# Varying a nanobody against a bacterial Nudix hydrolase domain-containing protein

A phenylalanine on a helix, with charged residues close by in the sequence, was the most distinctive feature of the site examined here. It belonged to a bacterial Nudix hydrolase domain-containing protein, and the binder was a nanobody (VHH). All structures and effects on binding were a computational model's estimates, and none was measured.

Target sequence: MDCSFNTAEGRFNFRVGAIILHNDMLLMVRNSRDPYYYSVGGRVKMNESIEAAVIREVFEETRIVYEIDRLAFIHENFFTLHTNGQRYHELSFFFYMKPSNRTNFVGGSFTQDGIEESLEWLPLSDLVNLKVYPQFFASELLKPVAEIKHFVTFE

Starting nanobody: QVQLQESGGGLVQPGGSLRLSCAASGFTPNVVLASWVRQAPGEGREWVSIIISSDGSTYYADSVKGRFTIARDNVKNTLYLLMDSLKSDDTAVYYCARLSVSNGRIHYSWGQGTQVTVSS

Backbone model:
């Protein structure tokens, strides 16, 4: 059961995201219908820590157990979906993951069993020219950052 | 600390079945997944099956899909591997493992292993 829920005032989403790097490439998820890229990750489950959630989500997407390097970003995002007018209050935690020796899943089809989404490696330098969520990845992932950063956005 | 103890291995003929058990004792907060991993002679360790702690979702290596079933009993704190239609290629030491995380660090807990031998 997800630790995310609807209220009369909008939907609260509690999410994690993973920053997985290989040779200055960032692993991202793409919906086959739209040219949007978003982080590997998903919603946190009730009674699940964010650390457990990010390891689980990465395994579910890649079939690889990645280790956490560090928590990098805390993001509060307030937006309304244009398609249905749903207001969102989204809280996300983003982790750098340690590199893995097993990156072969990228060299072939990115199809996972029963999943419509695909994984793509994107050069960090290209992110500024793409529709990337969260948007701050395009600038922040190029910086040598040692401290956790907190972002608040209204979209 | 959790201690894991496997049982149920043995000698079986091709086409046979076995049920492996992994009893866990002790306290382990924040478990992400539990798994069965095997190591054949002269080979590296190969994951066989995984169960996600938060929702019970199961995953299988292609080599065992359709033949093996992972299950858990949360009351007895026990993990199972039901192995059907066993082949000689399944001969290995089978380990149960738990992955947990605490303060950004992952921890693997491993059992001692149980031998499965598939031979006529």
């Amino acid at each position: 059961m997800d630790c995310s829920f609807n209220t009369a005032e909008g939907r609260f989403n509690f999410r994690v995201g993973a920053i997985i790097l290989h040779n200055d490439m960032l692993l991202m998820v793409r919906n086959s219908r739209d040219p949007y890229y978003y982080s590997v990750g998903g919603r946190v489950k009730m009674n699940e820590s964010i650390e457990a959630a990010v390891i689980r989500e990465v395994f579910e997407e890649t079939r690889i157990v990645y280790e956490i390097d560090r928590l990098a970003f805390i993001h509060e995002n307030f937006f309304t979906l244009h398609t249905n007018g749903q207001r969102y209050h989204e809280l996300s935690f983003f982790f750098y993951m340690k590199p893995s020796n097993r990156t072969n899943f990228v060299g072939g089809s990115f199809t996972q069993d029963g999943i419509e989404e695909s994984l793509e490696w994107l050069p960090l330098s290209d992110l500024v020219n793409l529709k990337v969520y969260p948007q701050f990845f395009a600038s922040e992932l190029l910086k040598p950052v040692a401290e956790i950063k907190h972002f608040v956005t209204f979209e | 600390q959790v201690q894991l103890q496997e049982s149920g291995g043995g000698l079986v003929q091709p086409g046979g079945s076995l049920r492996l058990s992994c009893a866990a004792s002790g306290f382990t907060p924040n478990v992400v997944l539990a798994s069965w991993v095997r190591q054949a002679p002269g080979e590296g360790r190969e994951w066989v099956s995984i169960i996600i702690s938060s929702d019970g979702s199961t995953y299988y290596a292609d080599s065992v899909k359709g033949r093996f079933t992972i299950a858990r009993d949360n009351v007895k704190n026990t993990l199972y591997l039901l192995m059907d239609s066993l082949k000689s290629d399944d001969t290995a030491v089978y380990y149960c493992a738990r992955l947990s995380v605490s303060n950004g660090r992952i921890h693997y807990s491993w059992g001692q292993g149980t031998q499965v031998t598939v031979s006529s």

Residues are numbered sequentially along each chain, without an antibody numbering scheme. Each trial was made from, and compared with, the best design up to that point, called the parent sequence.

## Trial 1: Ser54Val

Ser54Val, in the binder's CDR2, was predicted to be beneficial. The serine had formed a hydrogen bond to target Arg56, whereas valine rested against target Lys45 and Glu48. Although lysine and glutamate have charged tips, their carbon stems offer nonpolar surface, and covering it may have been worth more than the lost hydrogen bond. Val54 was carried forward.

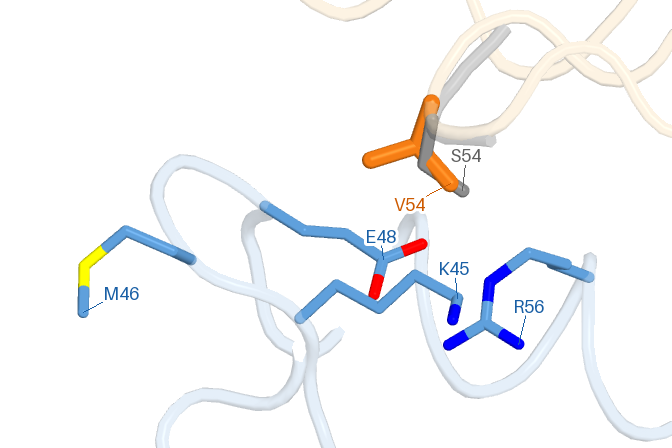
Ser54Val, with the old side chain in gray, the new one in orange, and target Lys45, Met46, Glu48 and Arg56 in blue. The close-ups each come from a single predicted structure, whose polar contacts are dashed; the text goes by what most predictions agree on, which may be fewer bonds.

## Trial 2: Gly104Tyr

With Gly104Tyr in CDR3, the modelled interface improved. Glycine had offered only a backbone hydrogen bond to target Glu51. Tyrosine preserved that bond and laid its ring against target Glu51, Ile68, Arg70 and Phe95. Covering this partly hydrophobic patch probably outweighed the loss of a contact between binder Ile106 and target Ile55. Tyr104 joined the parent sequence.

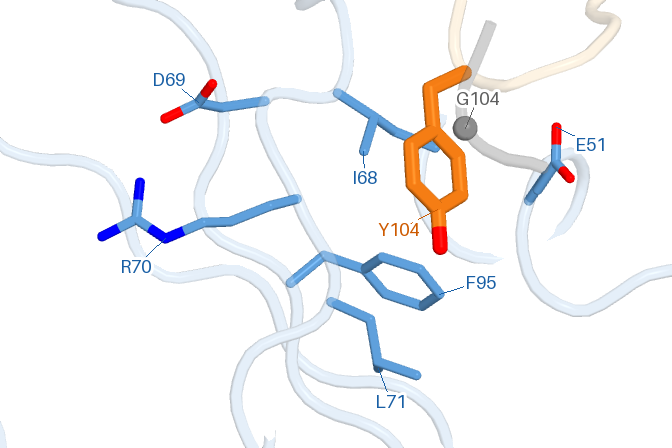
Gly104Tyr beside target Glu51, Ile68, Asp69, Arg70, Leu71 and Phe95.

## Trial 3: Leu33Asp

The CDR1 change Leu33Asp ranked far lower than the parent sequence. Leucine had touched target Phe105, but the aspartate variant could not be placed reliably on the target, so its contacts were unknown. A plausible cause was the cost of stripping water from a carboxylate next to an aromatic surface. The change was dropped.

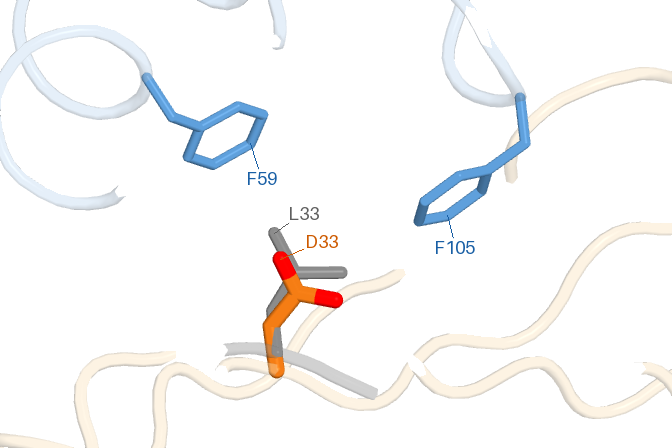
Leu33Asp superimposed on the parent's pose, with target Phe59 and Phe105.

## Trial 4: Ile52Asp

Ile52Asp, in CDR2, was predicted to be strongly deleterious. Isoleucine had lain against Arg56 and Phe59 on the target helix, and with aspartate no dependable binding mode emerged. A nearby arginine can make an acid look attractive, but this position seemed to need a nonpolar group against the helix. Ile52 stayed.

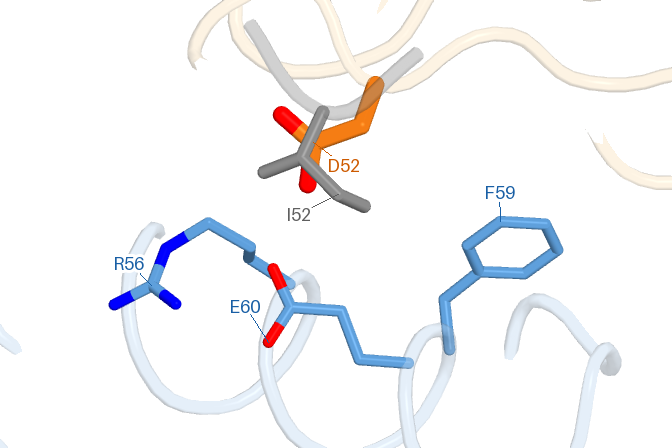
Ile52Asp with target Arg56, Phe59 and Glu60.

## Trial 5: Ile52Phe

At the same position, Ile52Phe was predicted to be roughly neutral. Phenylalanine met target Arg56 and Phe59 as isoleucine had, although the nanobody shifted. Binder Trp47 reached target Phe59, binder Tyr104 reached target Leu71, and binder Asp55 was no longer close to the like charge of target Glu60. In exchange, binder Asn30 lost its hydrogen bond to target Ser49, and binder Val32 left target Arg56. The gains and losses apparently balanced, and the parent sequence kept isoleucine.

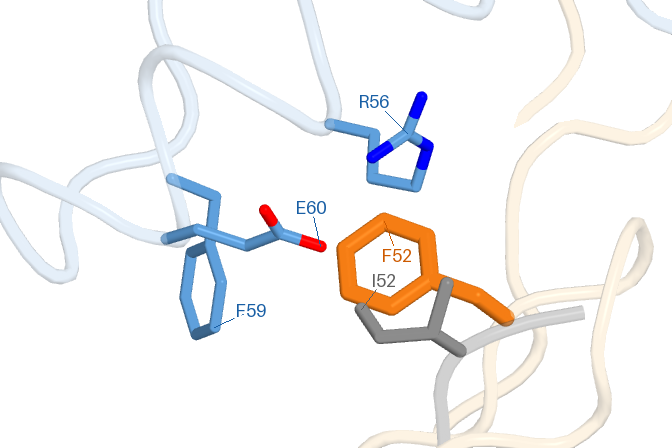
Ile52Phe alongside target Arg56, Phe59 and Glu60.

## Trial 6: Asp55Trp

Asp55Trp, also in CDR2, underperformed in silico. Aspartate had formed a salt bridge with target Lys45 while sitting near target Glu60. Tryptophan still touched Lys45 and extended to target Met1, and binder Ile106 regained target Ile55. The added packing seemed a poor substitute for the charge pair, even with the repulsion from Glu60 removed, so Asp55 was retained.

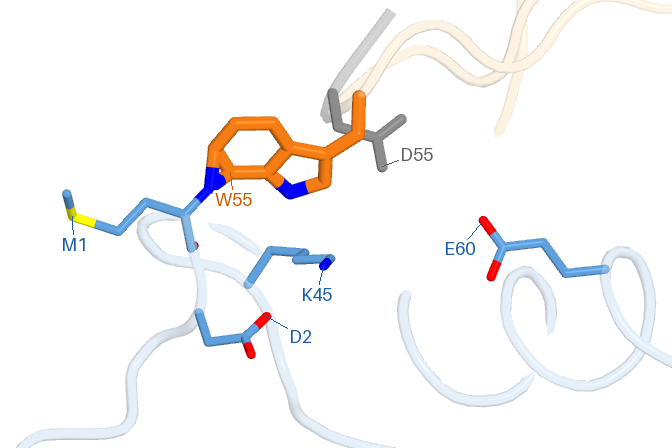
Asp55Trp with target Met1, Asp2, Lys45 and Glu60.

## Trial 7: Val54Glu

Val54Glu was predicted to weaken binding greatly. In this CDR2 position valine had contacted target Lys45 and Glu48, but glutamate kept only Glu48. The neighboring binder Asp55 also lost its salt bridge to Lys45, although binder Ile106 picked up target Ile55. Another negative charge among these acids probably upset the local pairing. Valine remained in place.

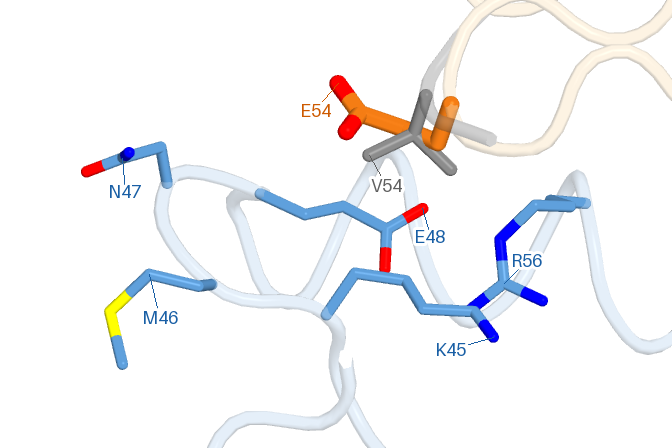
Val54Glu near target Lys45, Met46, Asn47, Glu48 and Arg56.

## Trial 8: Asn103Phe and Arg105Gly

When Asn103Phe and Arg105Gly were made together in CDR3, the modelled interface deteriorated sharply. Asn103 had made a backbone hydrogen bond to target Glu51, and Arg105 had only grazed target Glu67. Neither replacement held a consistent contact.

Binder Val101 also lost target Ala52 and Ile55, and binder Val32 lost target Arg56, while binder Leu99 and Ile106 gained Ile55. This suggested that the loop had settled differently against the helix, though neither change could be blamed alone. Both were discarded.

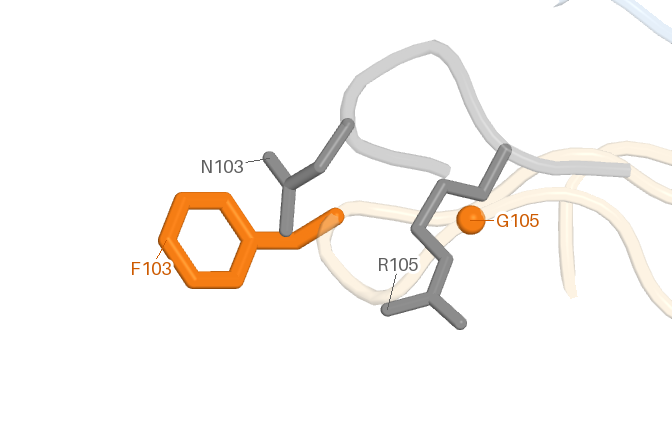
Asn103Phe and Arg105Gly, with the parent superimposed on the new pose and no target residue near enough to draw.

## Trial 9: Ile50Tyr

Ile50Tyr, in CDR2, ranked lower. Isoleucine had contacted target Phe59 and Val106, of which tyrosine kept only Phe59. Around it, binder Ile52 and Tyr59 both lost their hold on target Phe59, and binder Val32 lost target Ile55. The larger ring may have crowded a group of side chains that already fitted together, and it was not adopted.

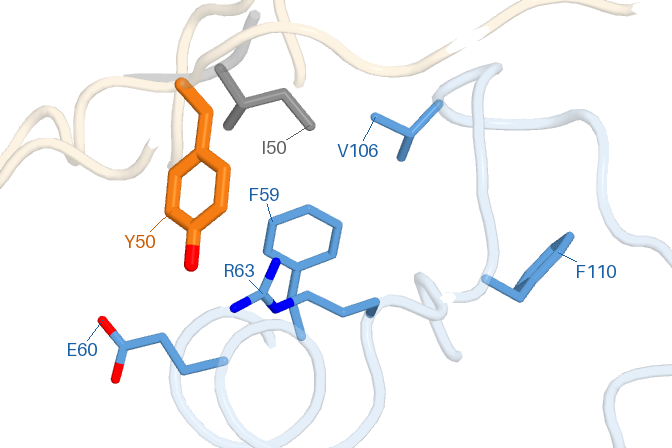
Ile50Tyr among target Phe59, Glu60, Arg63, Val106 and Phe110.

## Trial 10: Asn30Trp and Ile52Arg

The combination of Asn30Trp in CDR1 and Ile52Arg in CDR2 underperformed by a wide margin in silico. The changes removed the asparagine that bonded to target Ser49 and the isoleucine that covered target Arg56 and Phe59, and the resulting complex was too uncertain to interpret. Placing a positive charge beside Arg56 could have been costly, but so could the bulk of tryptophan. The parent sequence took neither.

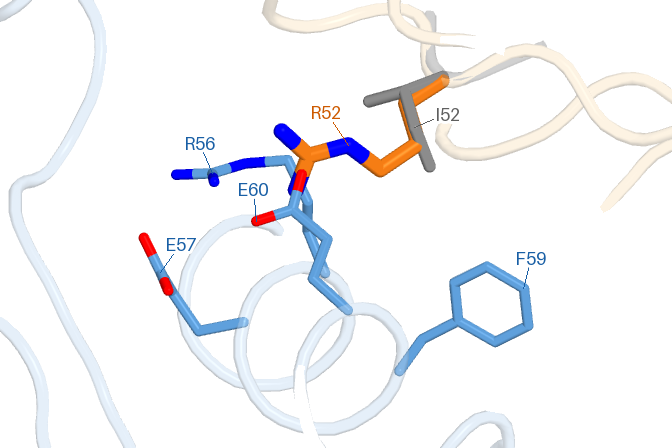
Ile52Arg, with the variant overlaid on the parent's pose beside target Arg56, Glu57, Phe59 and Glu60.

## Trial 11: Tyr104Phe and Arg105Ala

Tyr104Phe with Arg105Ala, both in CDR3, ranked about level with the parent sequence. Phenylalanine kept the backbone hydrogen bond to target Glu51 and all of tyrosine's packing partners, and added target Leu71. Alanine gave up arginine's glancing contact with target Glu67. Unless opposing effects cancelled, neither the tyrosine hydroxyl nor the arginine's charge contributed much. The pair was not carried forward.

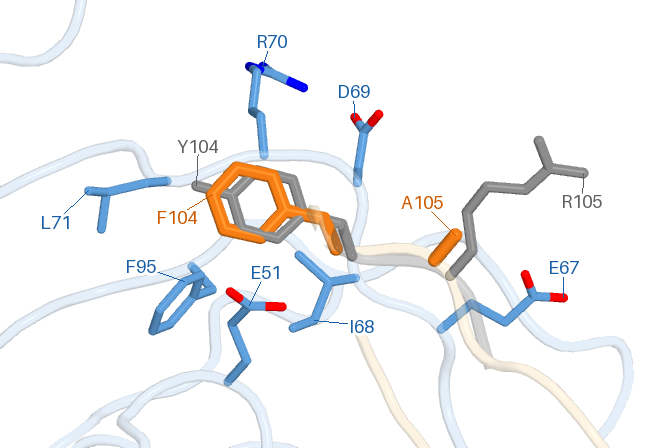
Tyr104Phe and Arg105Ala with target Glu51, Glu67, Ile68, Asp69, Arg70, Leu71 and Phe95.

## Trial 12: Val31Glu and Leu33Phe

A variant carrying Val31Glu and Leu33Phe in CDR1 outperformed the parent sequence in silico. Position 31 had no stable target contact before or after. At position 33, leucine's contact with target Phe105 gave way to phenylalanine against target Val65, and binder Tyr59 gained target Glu60. The new hydrophobic packing was a plausible explanation, but the changes were not tested separately, and glutamate could have acted indirectly. Both were kept.

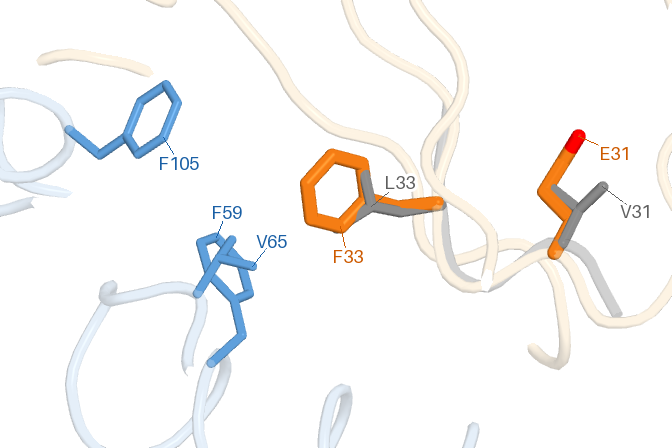
Leu33Phe and Val31Glu with target Phe59, Val65 and Phe105.

## Trial 13: Val32Tyr

Val32Tyr, in CDR1, was predicted to be highly deleterious. Valine had nestled against Ala52, Ile55 and Arg56 on the target helix, whereas the tyrosine variant had no trustworthy placement. A small branched side chain can sit close to a helix, and there was probably no room for a long aromatic one. Val32 was retained.

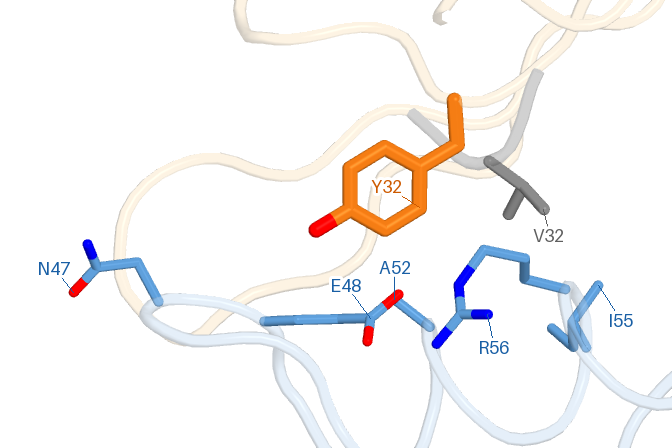
Val32Tyr beside target Asn47, Glu48, Ala52, Ile55 and Arg56.

## Trial 14: Thr58Val

The CDR2 change Thr58Val left the ranking essentially unchanged. Neither residue made a lasting contact with the target, so exchanging a hydroxyl for a methyl group presumably mattered little to the interface. The parent sequence kept threonine.

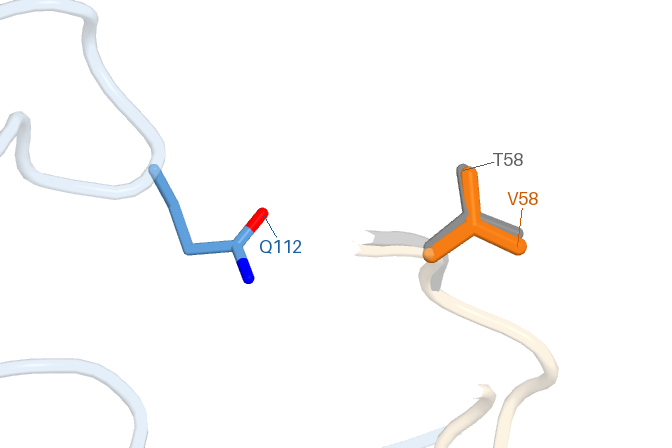
Thr58Val with target Gln112.

## Trial 15: Val101Gln and Ser102Asn

Together, Val101Gln and Ser102Asn in CDR3 ranked far lower. Valine had sat against target Glu51, Ala52 and Ile55, while serine had only brushed Glu51. No reliable arrangement was obtained for the variant. A longer, polar glutamine may have fitted poorly on that largely nonpolar patch, although a role for the asparagine could not be excluded. Both changes were dropped.

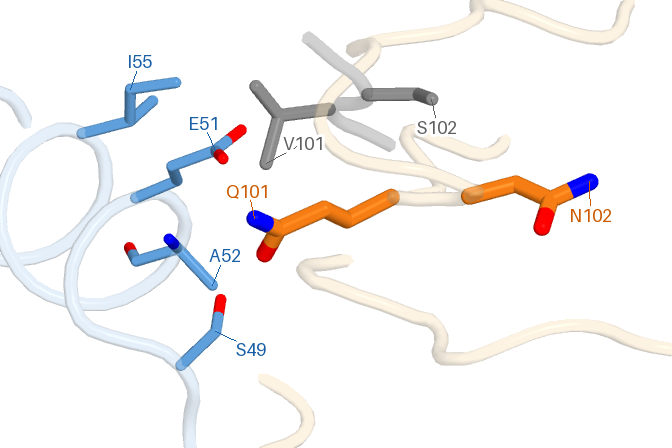
Val101Gln and Ser102Asn overlaid on the parent's pose, with target Ser49, Glu51, Ala52 and Ile55.

## The resulting design

The best design combined Val31Glu, Leu33Phe, Ser54Val and Gly104Tyr. It ranked far higher than the starting nanobody, and its interface was predicted with confidence.

Final nanobody: QVQLQESGGGLVQPGGSLRLSCAASGFTPNEVFASWVRQAPGEGREWVSIIISVDGSTYYADSVKGRFTIARDNVKNTLYLLMDSLKSDDTAVYYCARLSVSNYRIHYSWGQGTQVTVSS

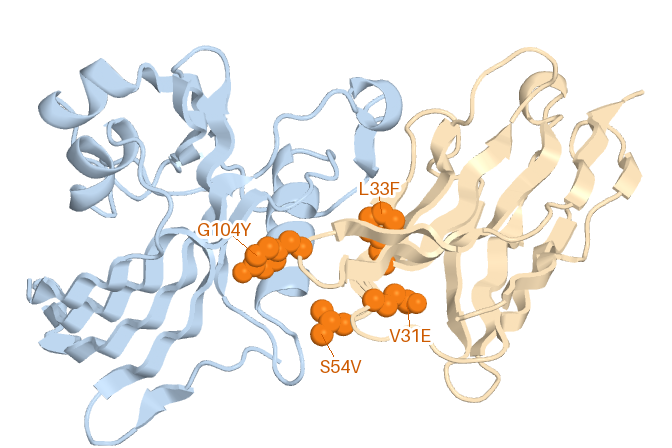
The whole final complex, with the target in pale blue, the binder in pale orange and the side chains that differ from the start as orange spheres.

## What the predictions favored

The predictions favored closely fitted nonpolar side chains along the target helix. Binder Val32 and Val101 covered target Ala52 and Ile55, binder Ile52 lay against target Arg56, and binder Ile50 and Tyr59 met target Phe59. Position 52 accepted either isoleucine or phenylalanine.

Around this core, they favored an aromatic ring at binder position 104, against target Ile68, Arg70 and Phe95, with its backbone bonded to target Glu51. Near target Lys45, the preferred pair was valine at binder position 54 and a salt-bridging aspartate at 55. Binder Phe33, against target Val65, was favored in combination with Glu31.

The changes to avoid were acids at binder positions 33, 52 and 54, tyrosine in place of the compact residues at 32 and 50, and tryptophan in place of Asp55. Paired changes that removed binder Asn30, Val101 or Asn103 also ranked poorly, with less certainty about the cause. Overall, added bulk was predicted to help where it reached new surface and left the core packing and the salt bridge intact.